# Side-chain changes in a minibinder against YdeE

The target is the predicted transcriptional regulator YdeE from Comamonadaceae.

Target sequence: MTPTRETVGAFTVAGIATRTNNRDERDPAQARLGTLWQRFFAEGIAQQVRPGEPQPRVMGVYSGYASDQDGDFDVLAGVALDGTPVAPGFTQVAVPAGEYLVFRRQGTLPQAVIDTWIDIWHYFQQQQPQQQPPVRRRFAVDFEAYEGPDRVAVYIGVLG

Starting binder sequence: MELEERLRRRLREEGASEEEVEKVMEVFRSMARGYDRLLESGKPDEPPISALLGGALALKDPELMLRYYDVFVEIAEEYMRRKNQ

Modelled complex:
């Protein structure tokens, strides 16, 4: 998959969060992301963050990287804010303005999201340093935007 | 196959209609195919894992998936456990 390069303006996502790592997420006894998302929907978090919004922009936001993909990170299940204030009690993560590589896929969930992350992993592993300077991940904030019932876009923050 | 038949049986025992069963099974098969591809990638520890085992399942039909969440997760976890043997 060939990503597109996009300049994204700064914005905020609000919701509920947990801290995890990829090793724990592959072990059902240690995984936290399923419970996070189950709570997000069961407690109506989108409606609490954006009351009256008929189509909230649901996002999974990755931040707080201890190092790189091998370390701990924070995950927020939330909705994008459009500058509207939100009531206290929700975690907020600022998505920085900057350059992102955007990987889009249409297909049945969750397979489409998993396949997209596999493509992302391969993309950053397979860059040839001799042809062009490699695009490097920033490891600041990355996010999944759920653009429809069978459509996802994953934004990966990159260095210049 | 055996886990799919078990999930179907468990859903019917919980009162799911045949339409509801097929919707949940579509999500289960999608999870299973995605998990198989993840294992085949050979890189389970490098990239962040998306929030797929519970949260993404609810995005398509939240009310349905929340109603059958415990049964779904029990069978999905068994699938993953067998694949890691």
């Amino acid at each position: 998959m060939t990503p597109t390069r996009e300049t994204v303006g700064a914005f905020t996502v609000a919701g509920i969060a947990t801290r995890t790592n990829n090793r724990d997420e592959r072990d059902p006894a240690q995984a936290r992301l399923g419970t996070l998302w189950q709570r997000f929907f069961a407690e109506g978090i989108a409606q609490q963050v954006r009351p009256g919004e008929p189509q909230p922009r649901v996002m999974g936001v990755y931040s707080g990287y201890a190092s790189d993909q091998d370390g701990d990170f924070d995950v927020l299940a939330g909705v994008a804010l459009d500058g509207t204030p939100v009531a206290p009690g929700f975690t907020q993560v600022a998505v920085p303005a900057g350059e992102y590589l955007v990987f889009r896929r249409q297909g049945t969930l969750p397979q489409a999201v998993i396949d997209t992350w596999i493509d992302i992993w391969h993309y950053f592993q397979q860059q040839q340093p001799q042809q062009q300077p490699p695009v490097r991940r920033r490891f600041a904030v990355d996010f999944e935007a759920y653009e429809g019932p069978d459509r996802v876009a994953v934004y990966i923050g990159v260095l210049g | 196959m055996e886990l799919e038949e078990r999930l179907r049986r468990r859903l019917r025992e919980e009162g799911a209609s045949e339409e509801e069963v097929e919707k949940v099974m579509e999500v289960f098969r999608s999870m299973a195919r995605g998990y198989d591809r993840l294992l085949e990638s050979g890189k389970p520890d490098e990239p962040p894992i998306s929030a797929l085992l519970g949260g993404a399942l609810a995005l398509k039909d939240p009310e349905l998936m929340l109603r059958y969440y415990d049964v779904f997760v029990e069978i999905a976890e068994e699938y993953m456990r067998r694949k890691n043997q």

All structures and binding effects described here are predicted by computation rather than measured.

## Trial 1

Carrying arginine 33 to isoleucine, aspartate 45 to serine and leucine 59 to methionine, the binder is predicted to bind about as well as the reference (the best design so far, here the start). In helix 2, Ile33 touches target Gln111 but cannot keep arginine's hydrogen bond. Loop residue Ser45 gains a backbone hydrogen bond to target Asn22, while Met59 in helix 3 keeps target Tyr146 and loses Leu109. These effects may cancel, and the reference stands.

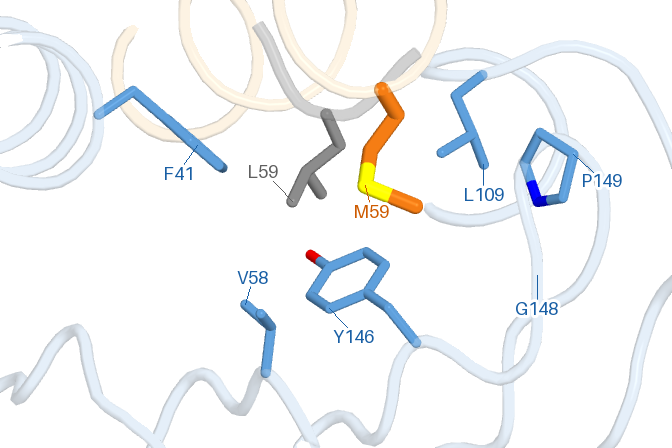
Leucine 59 to methionine near target Leu109 and Tyr146, with the old side chain gray, the new orange and target residues blue. Here and below, any dashes link polar atoms that lie close in one sampled model; the discussion ignores those that don't recur across predictions.

## Trial 2

If we introduce serine 30 to alanine, leucine 38 to tyrosine and leucine 66 to methionine, predicted binding becomes far looser. No reliable complex emerges. In the reference, which stays, Ser30 in helix 2 hydrogen-bonds to the backbone of target Thr108, Leu109 and Gln111, Leu38 meets target Trp121, and Leu66 in helix 4 meets target Phe41 and Ala42. Losing the serine hydroxyl is a plausible cause, but is not isolated.

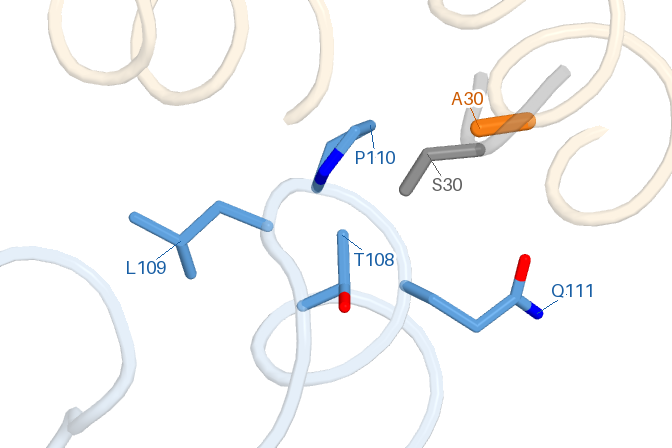
Serine 30 to alanine beside target Thr108, Leu109, Pro110 and Gln111.

## Trial 3

Upon changing glutamate 46 to serine, the complex is predicted to form more readily. This loop residue leaves target Gln69 for Trp121, while the binder's Pro48 loses target Trp117. The loop may settle differently, though the contacts do not clearly explain the gain. This design becomes the reference.

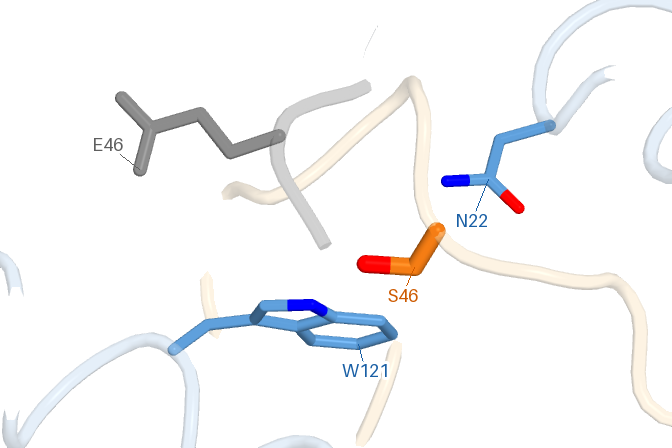
Glutamate 46 to serine near target Asn22 and Trp121, with the old binder laid onto the new pose.

## Trial 4

Relative to the reference, a binder with alanine 51 to lysine, alanine 58 to phenylalanine and leucine 59 to alanine is predicted to bind better. All three lie in helix 3. Where Ala51 touched target Leu33, lysine reaches Trp117, hydrogen-bonds to Tyr62 and forms a salt bridge with Glu144. Phe58 extends its contact from target Phe41 to Trp37 and Gln38, while Ala59 gives up leucine's packing. The charge pairing and wider aromatic surface plausibly outweigh that loss, and all three are kept.

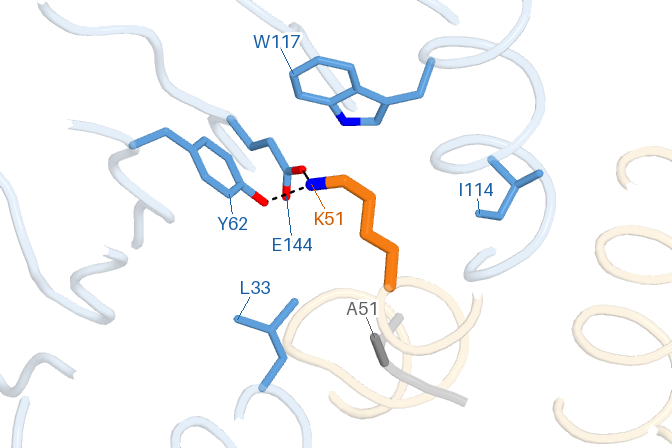
Alanine 51 to lysine near target Tyr62, Trp117 and Glu144, with the old binder laid onto the new pose.

## Trial 5

Carrying serine 30 to tyrosine, the binder is expected to be far weaker than the reference. Tyrosine rests against target Thr108 and Gln111 but loses serine's hydrogen bonds to the target backbone, and the binder's Lys60 loses its salt bridge to target Asp150. The site appears to need a hydroxyl on a short side chain, and Ser30 stays.

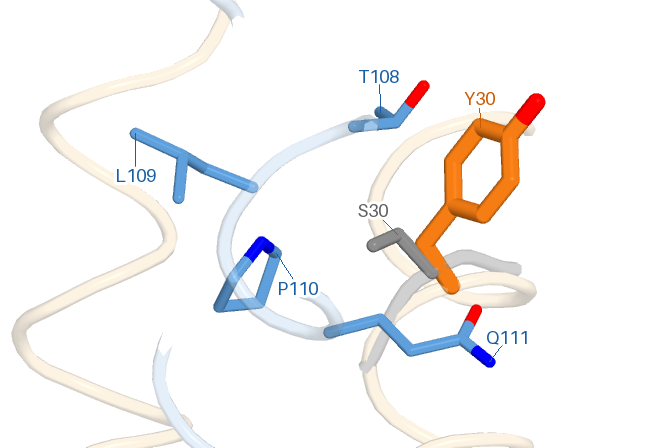
Serine 30 to tyrosine beside target Thr108 and Gln111.

## Trial 6

If we introduce glycine 34 to aspartate, the prediction is much looser binding, with no dependable placement on the target. Gly34, in helix 2, only grazes target Gln111 and Ile114. Aspartate may crowd this gap or bring negative charge too near target Asp115. The change is dropped.

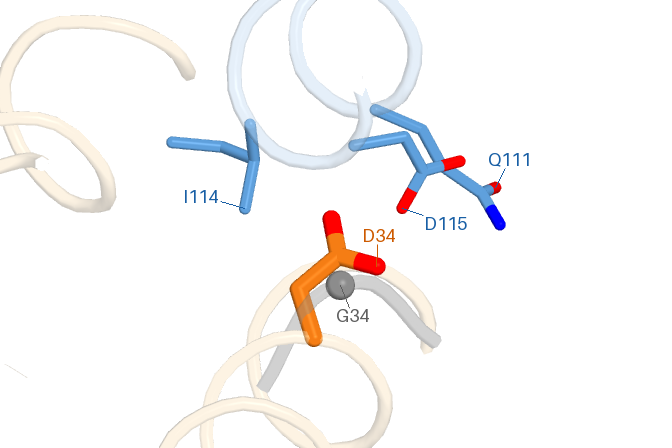
Glycine 34 to aspartate near target Gln111, Ile114 and Asp115.

## Trial 7

Upon changing serine 46 to alanine, the modelled complex forms about as readily. Alanine keeps the loop's contact with target Trp121 and adds a backbone hydrogen bond to Arg26. The hydroxyl seems dispensable here, but the reference retains serine.

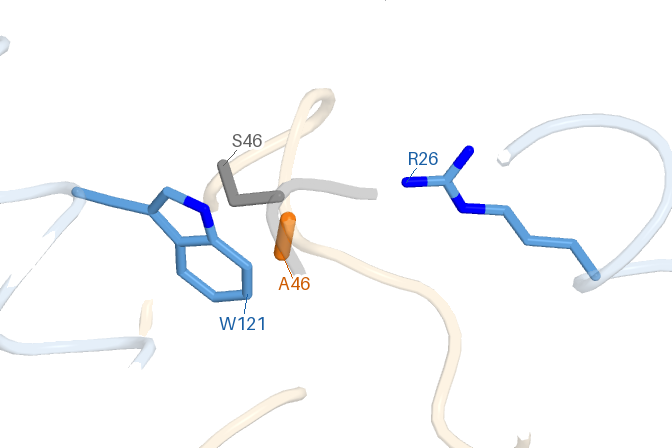
Serine 46 to alanine near target Arg26 and Trp121.

## Trial 8

Relative to the reference, a binder with serine 30 to phenylalanine, serine 46 to leucine and phenylalanine 58 to leucine is predicted to bind far worse. No credible pose is found, and none of the changes is kept. Phe30 lacks a hydroxyl, Leu46 adds bulk where serine met target Trp121, and Leu58 removes the ring lying against target Trp37 and Phe41. Trial 5 suggests that the first change could suffice.

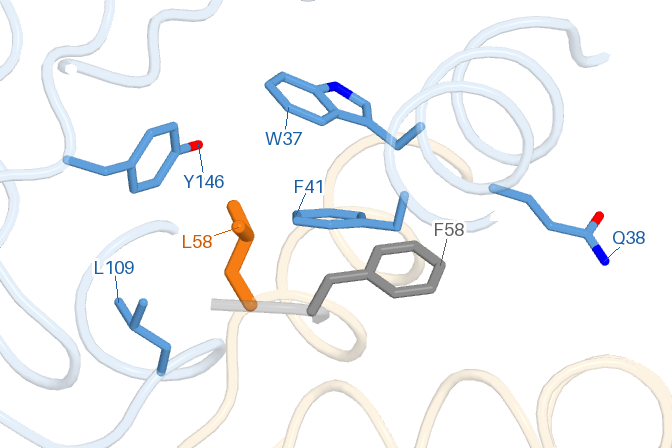
Phenylalanine 58 to leucine near target Trp37, Gln38 and Phe41.

## Trial 9

Carrying serine 46 to glutamate, leucine 57 to valine and lysine 60 to proline, the binder is computed to be stronger than the reference. Glu46 returns from target Trp121 to Gln69, and Val57 in helix 3 keeps leucine's contact with target Pro110. Pro60 trades the salt bridge to target Asp150 for packing against Leu109, and may stiffen the loop after helix 3. Because this reverses trial 3, the gain may come from the other two changes or from the altered context. All three carry forward.

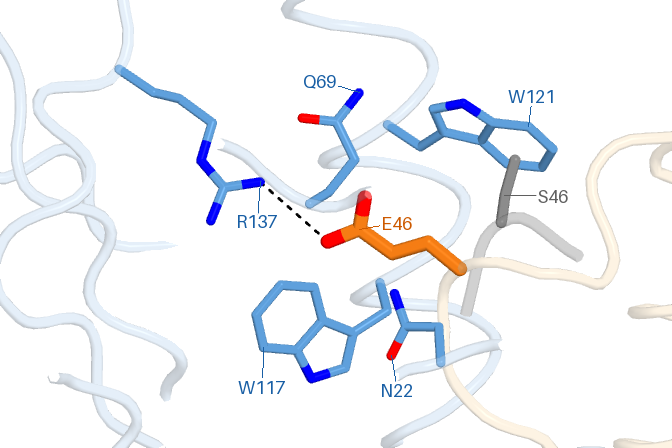
Serine 46 to glutamate near target Gln69 and Trp121.

## Trial 10

If we introduce leucine 52 to phenylalanine and glutamate 77 to tyrosine, tighter binding is expected. In helix 3, Phe52 keeps target Ile114 and exchanges Pro110 for Val113 and Trp117, apparently filling a hydrophobic patch. In helix 4, Tyr77 meets target Pro28 as glutamate did, but with a ring well suited to stacking on proline. Either may contribute, and both enter the reference.

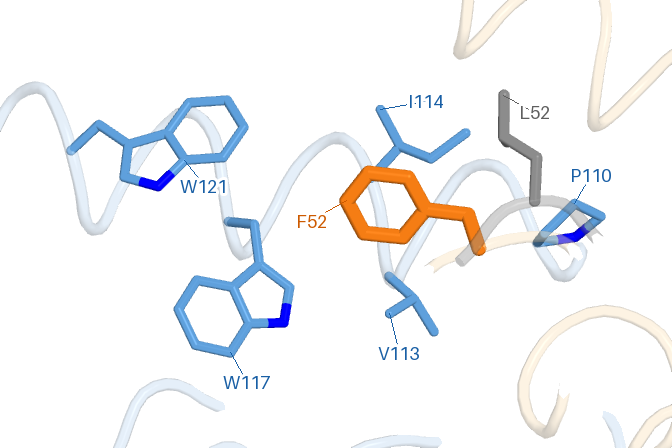
Leucine 52 to phenylalanine near target Val113, Ile114 and Trp117.

## Trial 11

Upon changing leucine 38 to lysine, proline 48 to glutamate and alanine 56 to glycine, the complex is predicted to form less readily. Lys38 largely loses leucine's contact with target Ile118, and loop residue 48 moves from target Asn22 and Glu25 to Trp121. In helix 3, Gly56 preserves a backbone hydrogen bond to target Tyr146 but no longer packs against Pro110 and Val113. Lost nonpolar contact is a likely cost, and the reference holds.

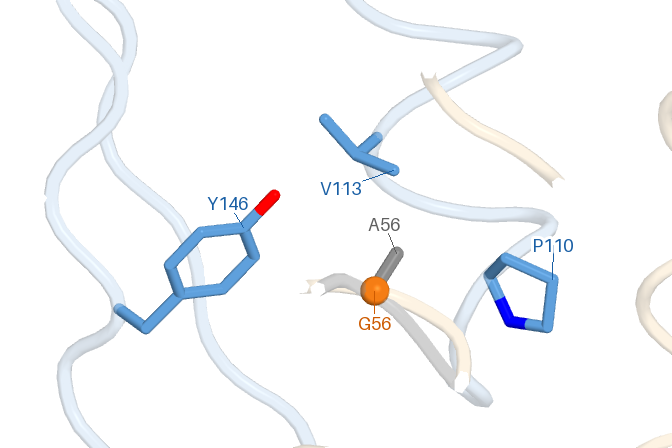
Alanine 56 to glycine near target Pro110, Val113 and Tyr146.

## Trial 12

Relative to the reference, a binder with alanine 56 to valine and proline 62 to alanine is expected to bind far worse. Val56 touches target Pro110, Val113 and Tyr146 but loses the backbone hydrogen bond to Tyr146, and the binder's Ala59 also loses that tyrosine. Ala62, in helix 4, still meets target Phe41. Branched valine may overfill a tight site, although the missing proline could also matter. Neither change is kept.

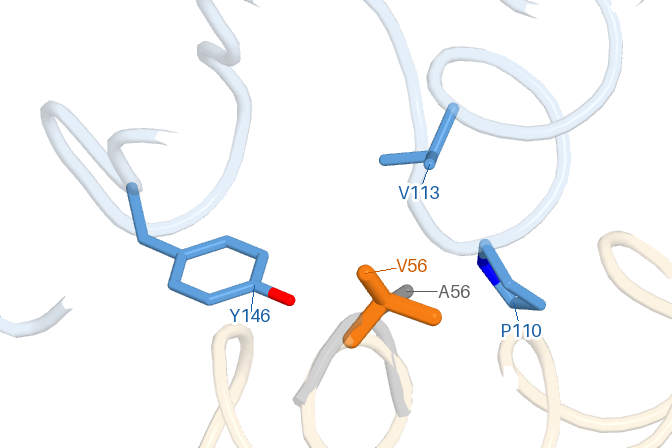
Alanine 56 to valine near target Pro110, Val113 and Tyr146.

## Trial 13

Carrying arginine 33 to glutamine, aspartate 45 to tryptophan and glycine 54 to tryptophan, the binder is predicted to be weaker than the reference. Gln33 loses the hydrogen bond to target Gln111, and Trp45 forfeits aspartate's salt bridge and backbone hydrogen bond to target Arg26. In helix 3, Trp54 lies against target Leu33, Gly34 and Trp37, where glycine made little contact. This added packing apparently fails to compensate, and the reference stays.

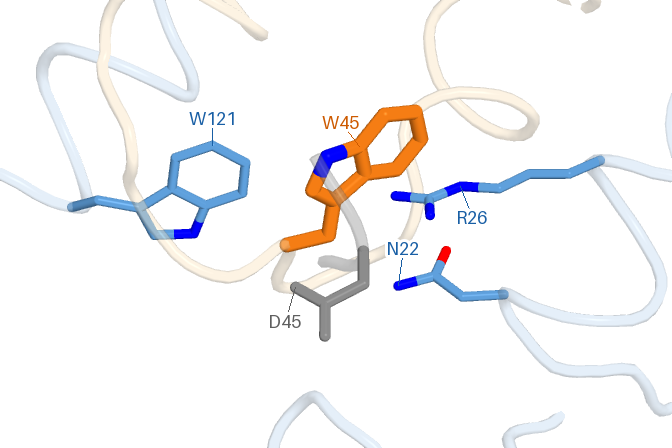
Aspartate 45 to tryptophan near target Asn22 and Arg26, with the old binder laid onto the new pose.

## Trial 14

If we introduce serine 30 to glutamate and methionine 31 to valine, predicted binding loosens greatly. Glu30 hydrogen-bonds to target Thr108 and the Gln111 backbone, but not to the backbone of Thr108 or Leu109. Next to it in helix 2, the shorter Val31 loses methionine's contact with target Pro110. Polarity alone seems unable to replace serine, though valine may share the cost. Both changes are discarded.

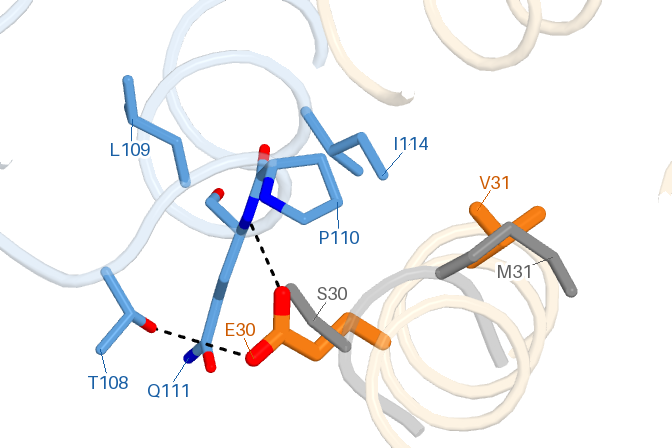
Serine 30 to glutamate and methionine 31 to valine near target Thr108, Pro110 and Gln111.

## Trial 15

Upon changing glutamate 46 to aspartate, alanine 56 to leucine and valine 57 to glycine, the modelled complex forms far less readily. Asp46 loses contact with target Gln69 and Trp121 yet remains near the like charge of Asp70. Leu56 makes no consistent contact, and Gly57 loses target Pro110. An oversized residue at 56 and a flexible glycine beside it may unseat helix 3. The reference is unchanged.

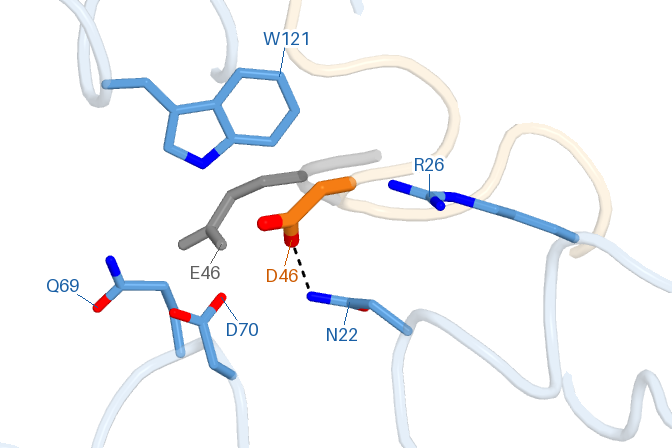
Glutamate 46 to aspartate near target Gln69, Asp70 and Trp121.

## What the predictions favor

The best design comes from trial 10 and is predicted to bind far better than the start, with a confidently modelled interface. Its new residues are Lys51, Phe52, Val57, Phe58, Ala59, Pro60 and Tyr77.

Final binder sequence: MELEERLRRRLREEGASEEEVEKVMEVFRSMARGYDRLLESGKPDEPPISKFLGGAVFAPDPELMLRYYDVFVEIAYEYMRRKNQ

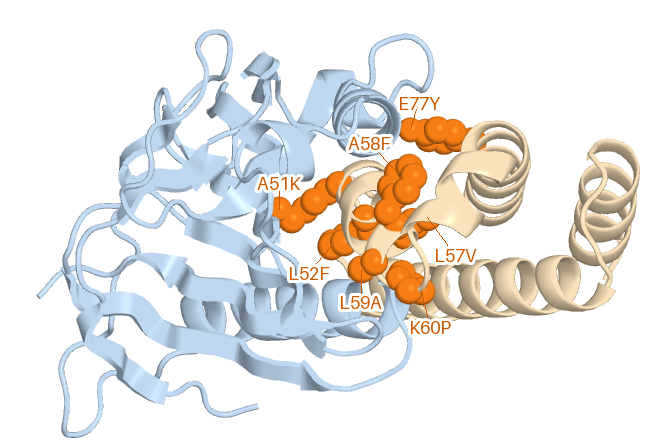
The final complex, with the target pale blue, the binder pale orange and side chains that differ from the start as orange spheres.

In helix 2, the predictions favor serine at binder position 30, hydrogen-bonded to the target backbone at Thr108, Leu109 and Gln111, and glycine at 34. In helix 3, they favor Lys51 reaching target Tyr62, Phe52 against target Val113, Ile114 and Trp117, Phe58 against target Trp37 and Phe41, and a small alanine at 56. Supporting binder contacts include Asp45 with target Arg26, Val57 and Pro60 with target Pro110 and Leu109, and Tyr77 with target Pro28. Evidence for these, and for helix 3, comes from grouped changes. Position 46 accepts serine, alanine or glutamate, depending on context.

The predictions most clearly disfavor bulk at 30 and aspartate at 34. They also argue, less directly, against resizing Ala56 or giving up the binder's nonpolar contacts at Met31, Leu38 and Val57.